# Designing a minibinder for a YdhG-like domain

How can a small helical protein grip a patchwork of strands and loops? The site on this YdhG-like domain-containing protein mixes tyrosine and histidine rings with a methionine and exposed backbone, so a partner must bury greasy surface without stranding polar groups. All structures and binding effects here were computed rather than measured.

Our target: MKSEVAKSIDEYIGRFPKDVQDILQKVRSIIQKEAPEASEAISYAMPTFVQNGNLVHFAAYAKHIGFYALPSGNLAFQKEISKYKNGKGSIQFPLDEPIPYTLIKKIVKFRVSENLEKQKKKTQKKKTTNSKKPILKKS

Our starting binder, 67 residues long: SEKRELLRRSIEEIRALDPGAVVTVEDVENFVREGFSREDLEDAFAALTKDPELRRLYEELLRVAFQ

Modelled complex:
Amino acid sequence: MKSEVAKSIDEYIGRFPKDVQDILQKVRSIIQKEAPEASEAISYAMPTFVQNGNLVHFAAYAKHIGFYALPSGNLAFQKEISKYKNGKGSIQFPLDEPIPYTLIKKIVKFRVSENLEKQKKKTQKKKTTNSKKPILKKS
Amino acid sequence: SEKRELLRRSIEEIRALDPGAVVTVEDVENFVREGFSREDLEDAFAALTKDPELRRLYEELLRVAFQ
């Protein structure tokens, strides 16, 4: 067997040392609490939560937790994440520092609201397209 | 397109070494769109295997994806 992609978040977490498992379970628990309707998946070889599209992903590495809340998540929390190594849609939380669980909670809450608002816009576009016809008038 | 064909060929090489690999061209396009860093994805995939050839193939897939 050349690749060992986990089949579930439970299986993924179980591969790590106990102290890392505890951190990962707490991250998972925060997401579950803020997004009770989200489903769990494995995407890109990592834990993923899905609600109206991909919500967030997370992973453990040798020295940090990777947290992935899409580019809009990083933009919305630019000031709060600036002290962490970050990219367009990625944030690194060092394992040798306290994990900012309150920040994670805020980001997840934002992403839930954003995905819901994006879904509402899709519904509103369908309703507007079906119900309005342009009328050209000349005076 | 040329990029999608390169991605497809890279995934075929990965599956030749790991028939259970589930990554698709659409997955690759999606994680670029979601703003993952190449380095984070390299680390995620490197954790799945100790086979250096399979690791190299994932690195090549990501190189093509992020060009």

Initially, the binder's second and third helices and their connecting loop lay against the target's Tyr44, Met46, His57, Tyr61 and Tyr68, while other loops reached its N-terminus. Each design applied swaps to the running best binder.

## 1. Position 40

We began with Asp40 to Ala. All told, the variant was predicted to bind far more weakly. In the binder's third helix, Asp40 had rested against the target's Tyr68 and hydrogen-bonded to its Ser90. With alanine, no reliable complex emerged, suggesting that this polar patch needed a hydrogen-bonding partner that a methyl group could not replace.

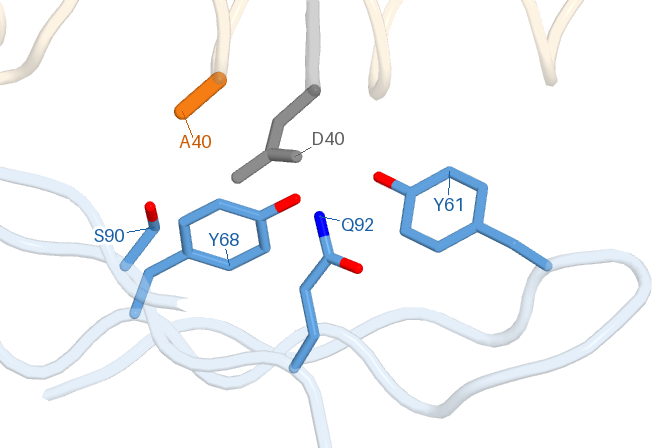
Asp40 to Ala near the target's Tyr61, Tyr68, Ser90 and Gln92, with the old side chain gray, the new one orange and target residues blue. In every panel, a dashed line is a polar contact in that particular model; a bond that most other predictions lack is treated as absent in the text.

## 2. Positions 17, 36 and 44

Next came Leu17 to Arg, Phe36 to Tyr and Ala44 to Leu. The predicted consequence for complex formation was a loss. The binder's loop residue Phe36 had nestled among the target's Tyr44, Met46, His57 and Tyr68; the other two had only grazed the target. An added hydroxyl might have fitted that pocket poorly, but without a dependable pose, blame was uncertain.

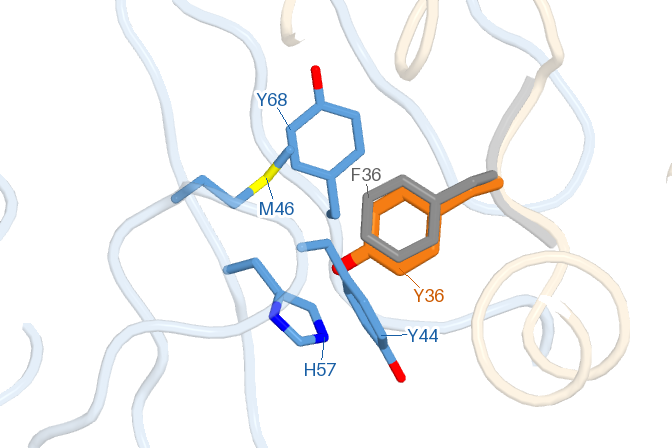
Phe36 to Tyr, overlaid on the earlier pose, among the target's Tyr44, Met46, His57 and Tyr68.

## 3. Positions 18, 20, 22 and 37

Asp18 to Ser, Gly20 to Phe, Val22 to Thr and Ser37 to Asn made the binder stickier in the model. Among these loop residues, Asn37 hydrogen-bonded to the target's Ser90, which the shorter serine had only brushed. Ser18 gave up contacts with the target's Lys2 and Ser3, Thr22 skimmed its Val5, and Phe20 found no lasting partner. No swap could claim the credit alone, and all four entered the running best.

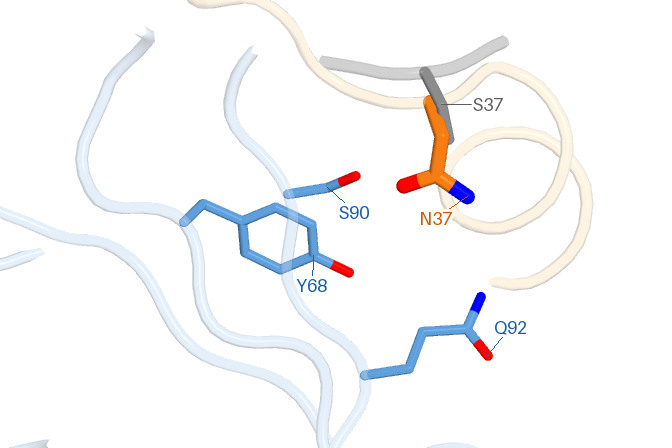
Ser37 to Asn near the target's Tyr68, Ser90 and Gln92.

## 4. Positions 1, 20 and 59

With Ser1 to Asp, Phe20 to Glu and Glu59 to Arg, predicted binding was much weaker. None of the original residues had touched the target steadily. The binder's Glu20 now met the target's Met1, while its Asn37 let go of the target's Ser90 and its Gly35 gained a backbone bond there. These contacts did not explain so large a drop.

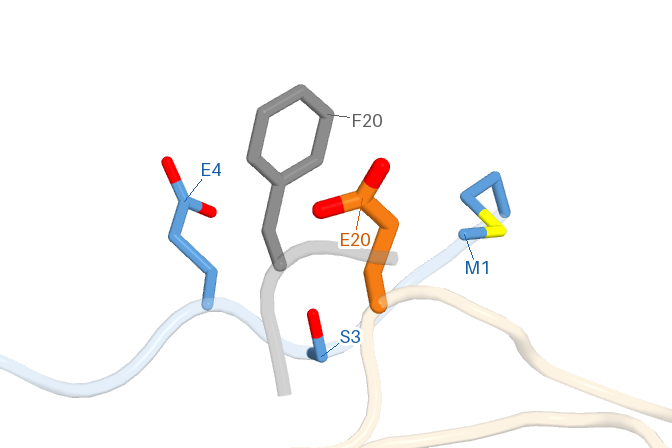
Phe20 to Glu near the target's Met1, Ser3 and Glu4.

## 5. Positions 44, 47 and 62

For Ala44 to Leu, Ala47 to Ser and Leu62 to Phe, the computed result was a gain in binding. In the binder's third helix, Leu44 pressed against the target's Ala45 and Met46, plausibly filling nonpolar space that alanine had left open. Neither companion swap made steady contact, though either might have contributed.

The binder also gained hydrogen bonds from Asn30 to the target's Tyr44 and from Gly35 to its Ser90 backbone, while losing some from Glu34 and Asn37. All three swaps were carried forward.

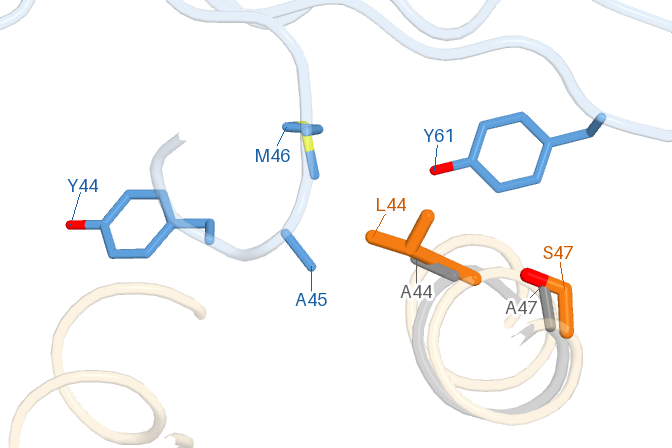
Ala44 to Leu and Ala47 to Ser beside the target's Tyr44, Ala45, Met46 and Tyr61.

## 6. Position 27

Asp27 to Ile left the binder far less sticky in the model. Both side chains lay against the target's Tyr44 from the second helix, but the pose shifted. The binder's Asn30 lost its hydrogen bond to that tyrosine, and its Gly35 lost one to the target's Gly89. Adding grease beside a ring was apparently no substitute for the small, acidic side chain.

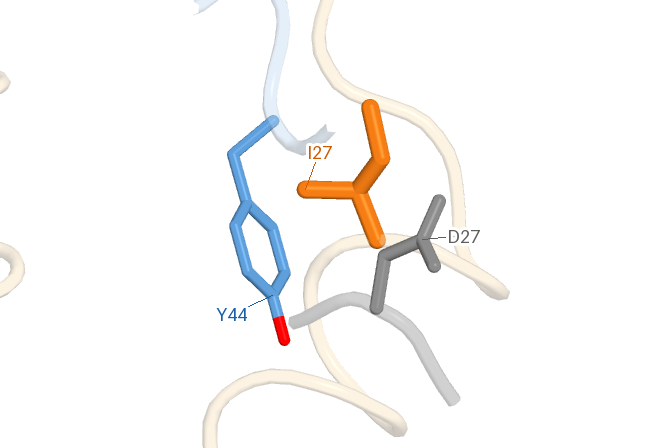
Asp27 to Ile beside the target's Tyr44.

## 7. Position 35

The Gly35 to Ala variant was expected to bind much more weakly. The binder's loop glycine had made backbone hydrogen bonds with the target's Gly89 and Ser90; adding one methyl group left no convincing pose. Glycine permits close approaches and backbone angles that other residues resist, and this loop probably needed that freedom.

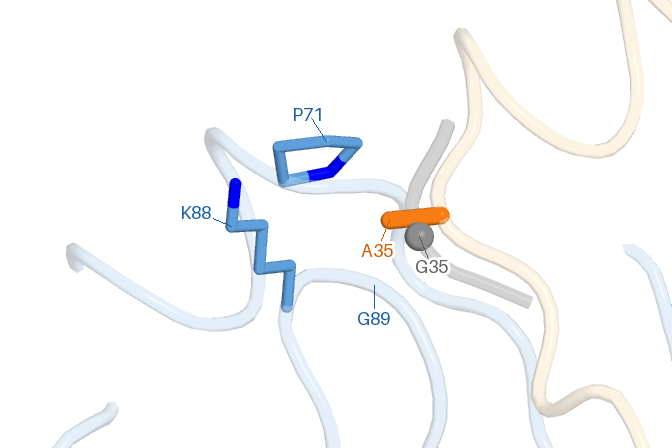
Gly35 to Ala near the target's Pro71, Lys88 and Gly89.

## 8. Position 45

Phe45 to Tyr brought a predicted gain in complex formation. Both rings, projecting from the binder's third helix, sat against the target's Ala45. The added hydroxyl may have suited a partly exposed edge, although no new contact accounted for the improvement. Tyr45 joined the running best.

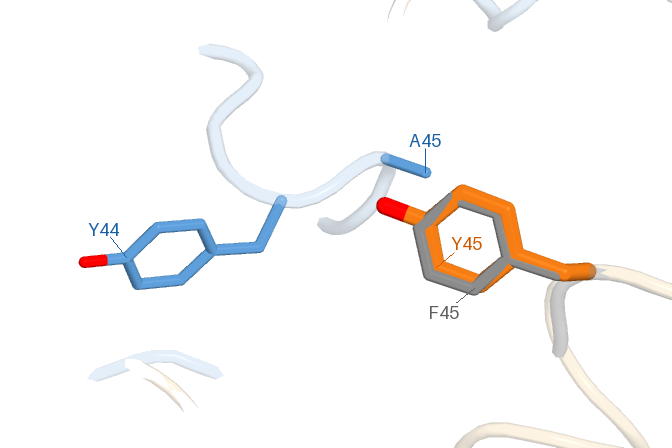
Phe45 to Tyr beside the target's Tyr44 and Ala45.

## 9. Positions 27, 33 and 48

Together, Asp27 to Arg, Arg33 to Lys and Leu48 to Phe sharply reduced the binder's modelled stickiness. Its Arg27 still leaned on the target's Tyr44, but its Asn30 hydrogen bond disappeared, as with isoleucine. Lys33 remained peripheral. At the end of the third helix, Phe48 met the target's Glu4 and Ala45 instead of Val5. Either the reversed charge or the bulkier ring might have been responsible.

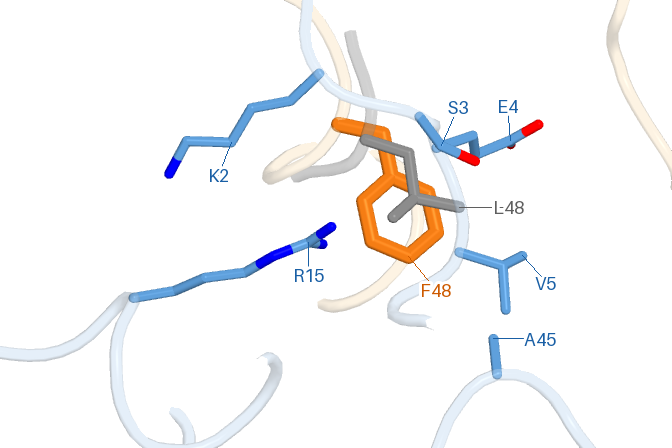
Leu48 to Phe near the target's Glu4, Val5 and Ala45.

## 10. Positions 37, 44 and 48

Combining Asn37 to Ser, Leu44 to Ala and Leu48 to Ile gave far weaker predicted binding. The binder's Ala44 merely brushed the target's Ala45, Ser37 made no steady contact, and Ile48 kept the target's Val5 while adding Glu4. Hydrogen bonds from the binder's Asn30, Gly35 and Asp40 were lost. Thinner packing may have loosened the interface, though no swap was isolated.

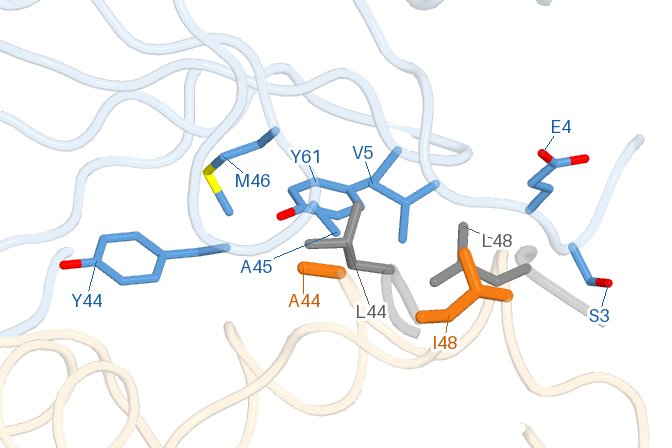
Leu48 to Ile and Leu44 to Ala near the target's Glu4, Val5, Ala45 and Met46.

## 11. Positions 34, 35, 36 and 43

For Glu34 to Met, Gly35 to Ala, Phe36 to Leu and Asp43 to Asn, the computed consequence was a large loss. No trustworthy complex formed. Besides altering the binder's loop, these swaps replaced Glu34, which had hydrogen-bonded to the target's Tyr44, and Asp43, which had rested on its Tyr61. Since Gly35 to Ala had done as much alone, we learned little about the others.

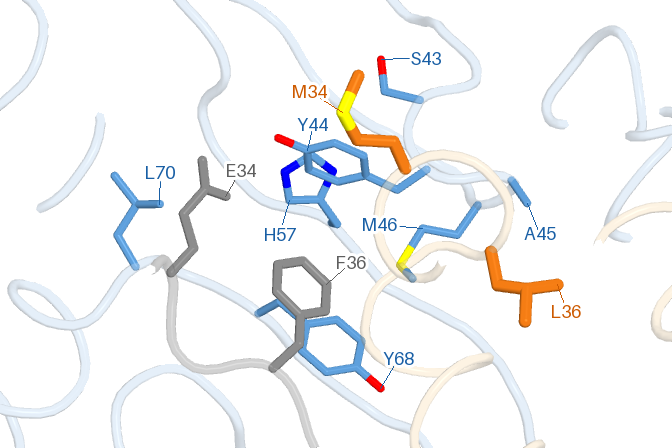
Phe36 to Leu and Glu34 to Met, overlaid on the earlier pose, near the target's Tyr44, Met46, His57, Tyr68 and Leu70.

## 12. Positions 30, 36 and 50

Asn30 to Gln, Phe36 to Leu and Lys50 to Ile rendered the binder much less sticky in the model. Its Leu36 retained the target's Tyr68 but lost Tyr44, Met46 and His57, suggesting that a flat ring spanned the pocket better. The longer Gln30 touched the target's Tyr44 without hydrogen-bonding to it, while position 50 stayed clear of the interface.

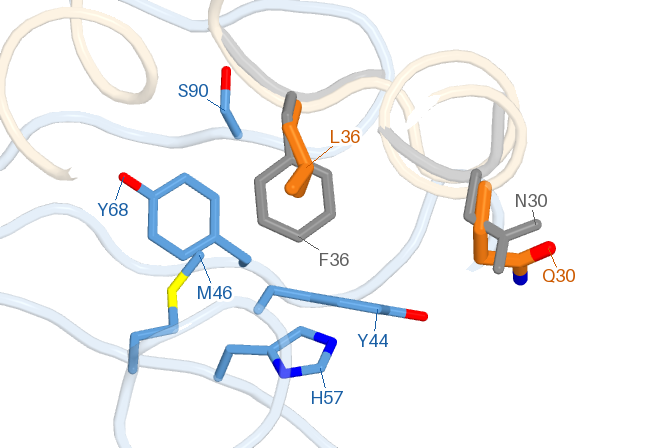
Phe36 to Leu and Asn30 to Gln near the target's Tyr44, Met46, His57 and Tyr68.

## 13. Positions 31, 34, 45 and 48

The variant with Phe31 to Met, Glu34 to Ser, Tyr45 to Trp and Leu48 to Phe was predicted to bind more weakly. The binder's Trp45 and Phe48 touched more of the target, and Met31 stayed on the target's Tyr44. However, the short Ser34 no longer hydrogen-bonded to that tyrosine, nor did Asn30. Extra aromatic surface seemingly could not compensate.

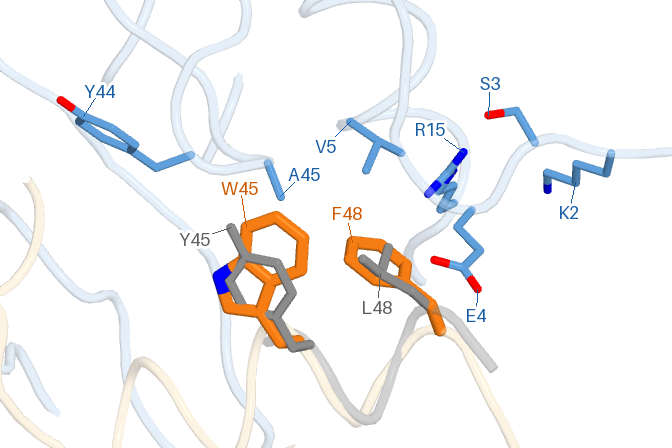
Leu48 to Phe and Tyr45 to Trp near the target's Glu4, Val5, Tyr44 and Ala45.

## 14. Positions 31, 43, 44 and 45

Phe31 to Met, Asp43 to Asn, Leu44 to Ala and Tyr45 to Leu brought a steep loss in computed binding. The binder's Met31 and Asn43 kept their partners, the target's Tyr44 and Tyr61, respectively. Its smaller Ala44 and Leu45 both lost their grip on the target's Ala45, hinting that this patch needed bulk from the third helix.

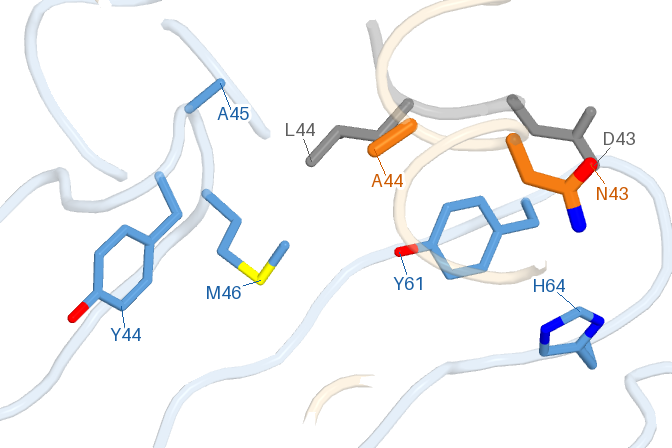
Leu44 to Ala and Asp43 to Asn near the target's Ala45, Met46 and Tyr61.

## 15. Positions 30, 34, 37 and 45

With Asn30 to Gly, Glu34 to Leu, Asn37 to His and Tyr45 to Val, modelled stickiness fell steeply. The binder's Gly30 and Leu34 lacked side chains able to hydrogen-bond to the target's Tyr44, and Val45 fell short of the target. The binder's His37 reached the target's Lys85, Asn86 and Gln92, and its Glu39 formed a salt bridge with that lysine. These additions apparently did not offset the losses, which included Gly35's backbone pairing.

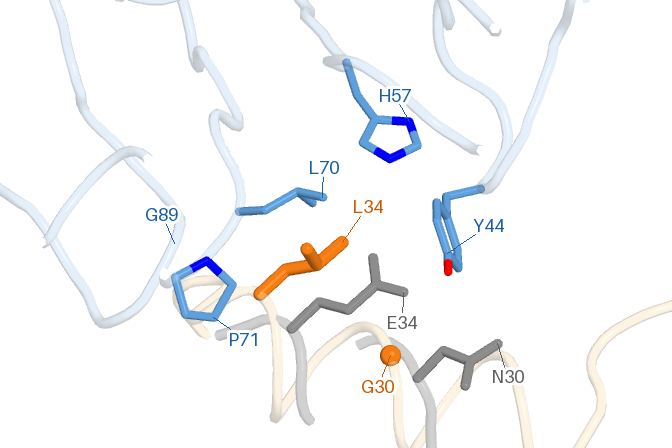
Glu34 to Leu and Asn30 to Gly near the target's Tyr44, Leu70 and Gly89.

## 16. Positions 33, 37 and 48

After Arg33 to His, Asn37 to Arg and Leu48 to Gln, binding was expected to be far weaker. The binder's Arg33 and Asn37 had only skimmed the target, whereas Leu48 had rested on the target's Val5. A polar amide might have suited that greasy partner poorly, but no credible pose was available to show it.

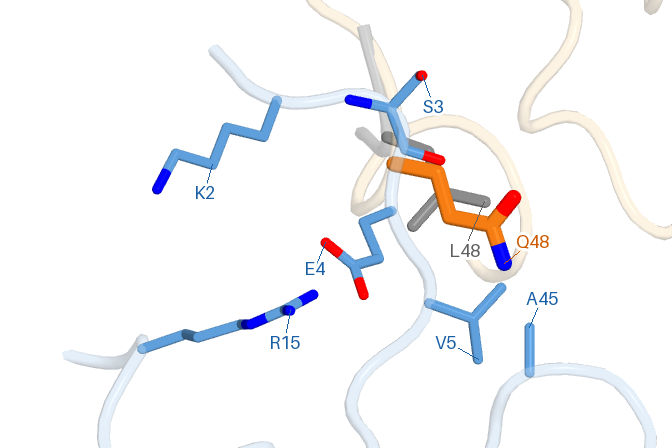
Leu48 to Gln, overlaid on the earlier pose, near the target's Glu4, Val5 and Ala45.

## 17. Positions 31, 34, 45 and 48

For Phe31 to Pro, Glu34 to Asp, Tyr45 to Phe and Leu48 to Arg, the predicted consequence was a large loss. The binder's Pro31 still touched the target's Tyr44 but may have strained the second helix, and the shorter Asp34 lost its hydrogen bond there. Phe45 undid an earlier gain. Arg48 hydrogen-bonded to the target's Ser3 and Glu4 backbone, but left Val5 and approached the like-charged Arg15.

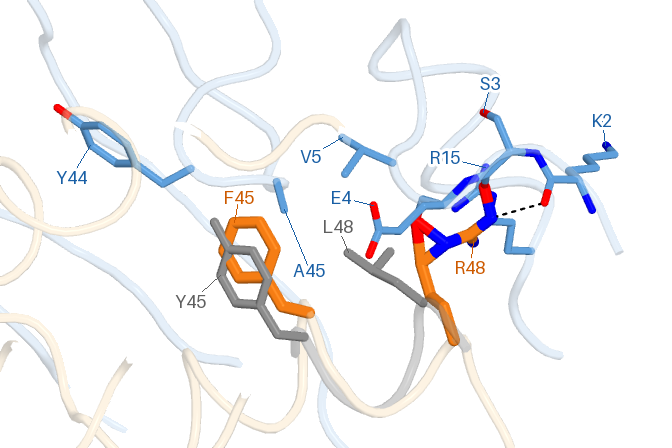
Leu48 to Arg and Tyr45 to Phe near the target's Ser3, Glu4, Val5, Arg15 and Ala45.

## What this target wants

Design 8, which also carried the swaps of designs 3 and 5, was the overall best. It had a confidently modelled interface and far stronger predicted binding than the starting binder.

Its sequence: SEKRELLRRSIEEIRALSPFATVTVEDVENFVREGFNREDLEDLYASLTKDPELRRLYEELFRVAFQ

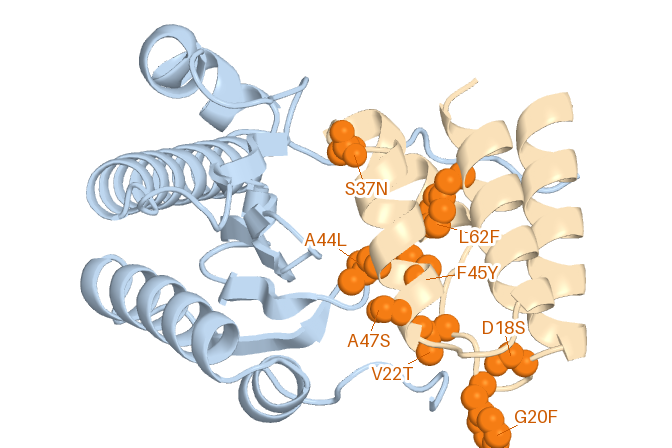
The final complex, with the target pale blue, the binder pale orange and side chains that differ from the start as orange spheres.

The predictions favored surrounding the target's Tyr44 with the binder's Asp27 and Phe31 for packing, and Asn30 and Glu34 for hydrogen bonds. In the binder's loop, they favored Gly35 for backbone pairing and a Phe36 ring to span the neighboring pocket.

Along the binder's third helix, they favored a polar Asp40, which ended up hydrogen-bonded to the target's His64, Tyr68 and Gln92, with Asp43 beside the target's Tyr61. Bulky Leu44 and aromatic Tyr45 covered the target's Ala45, and nonpolar Leu48 met its Val5.

The clearest things to avoid, each tested alone, were alanine at binder positions 35 or 40 and isoleucine at 27. More tentatively, from combined swaps, the predictions disfavored shrinking positions 36, 44 or 45, altering the reach of 30 or 34, and putting a polar or positive side chain at 48.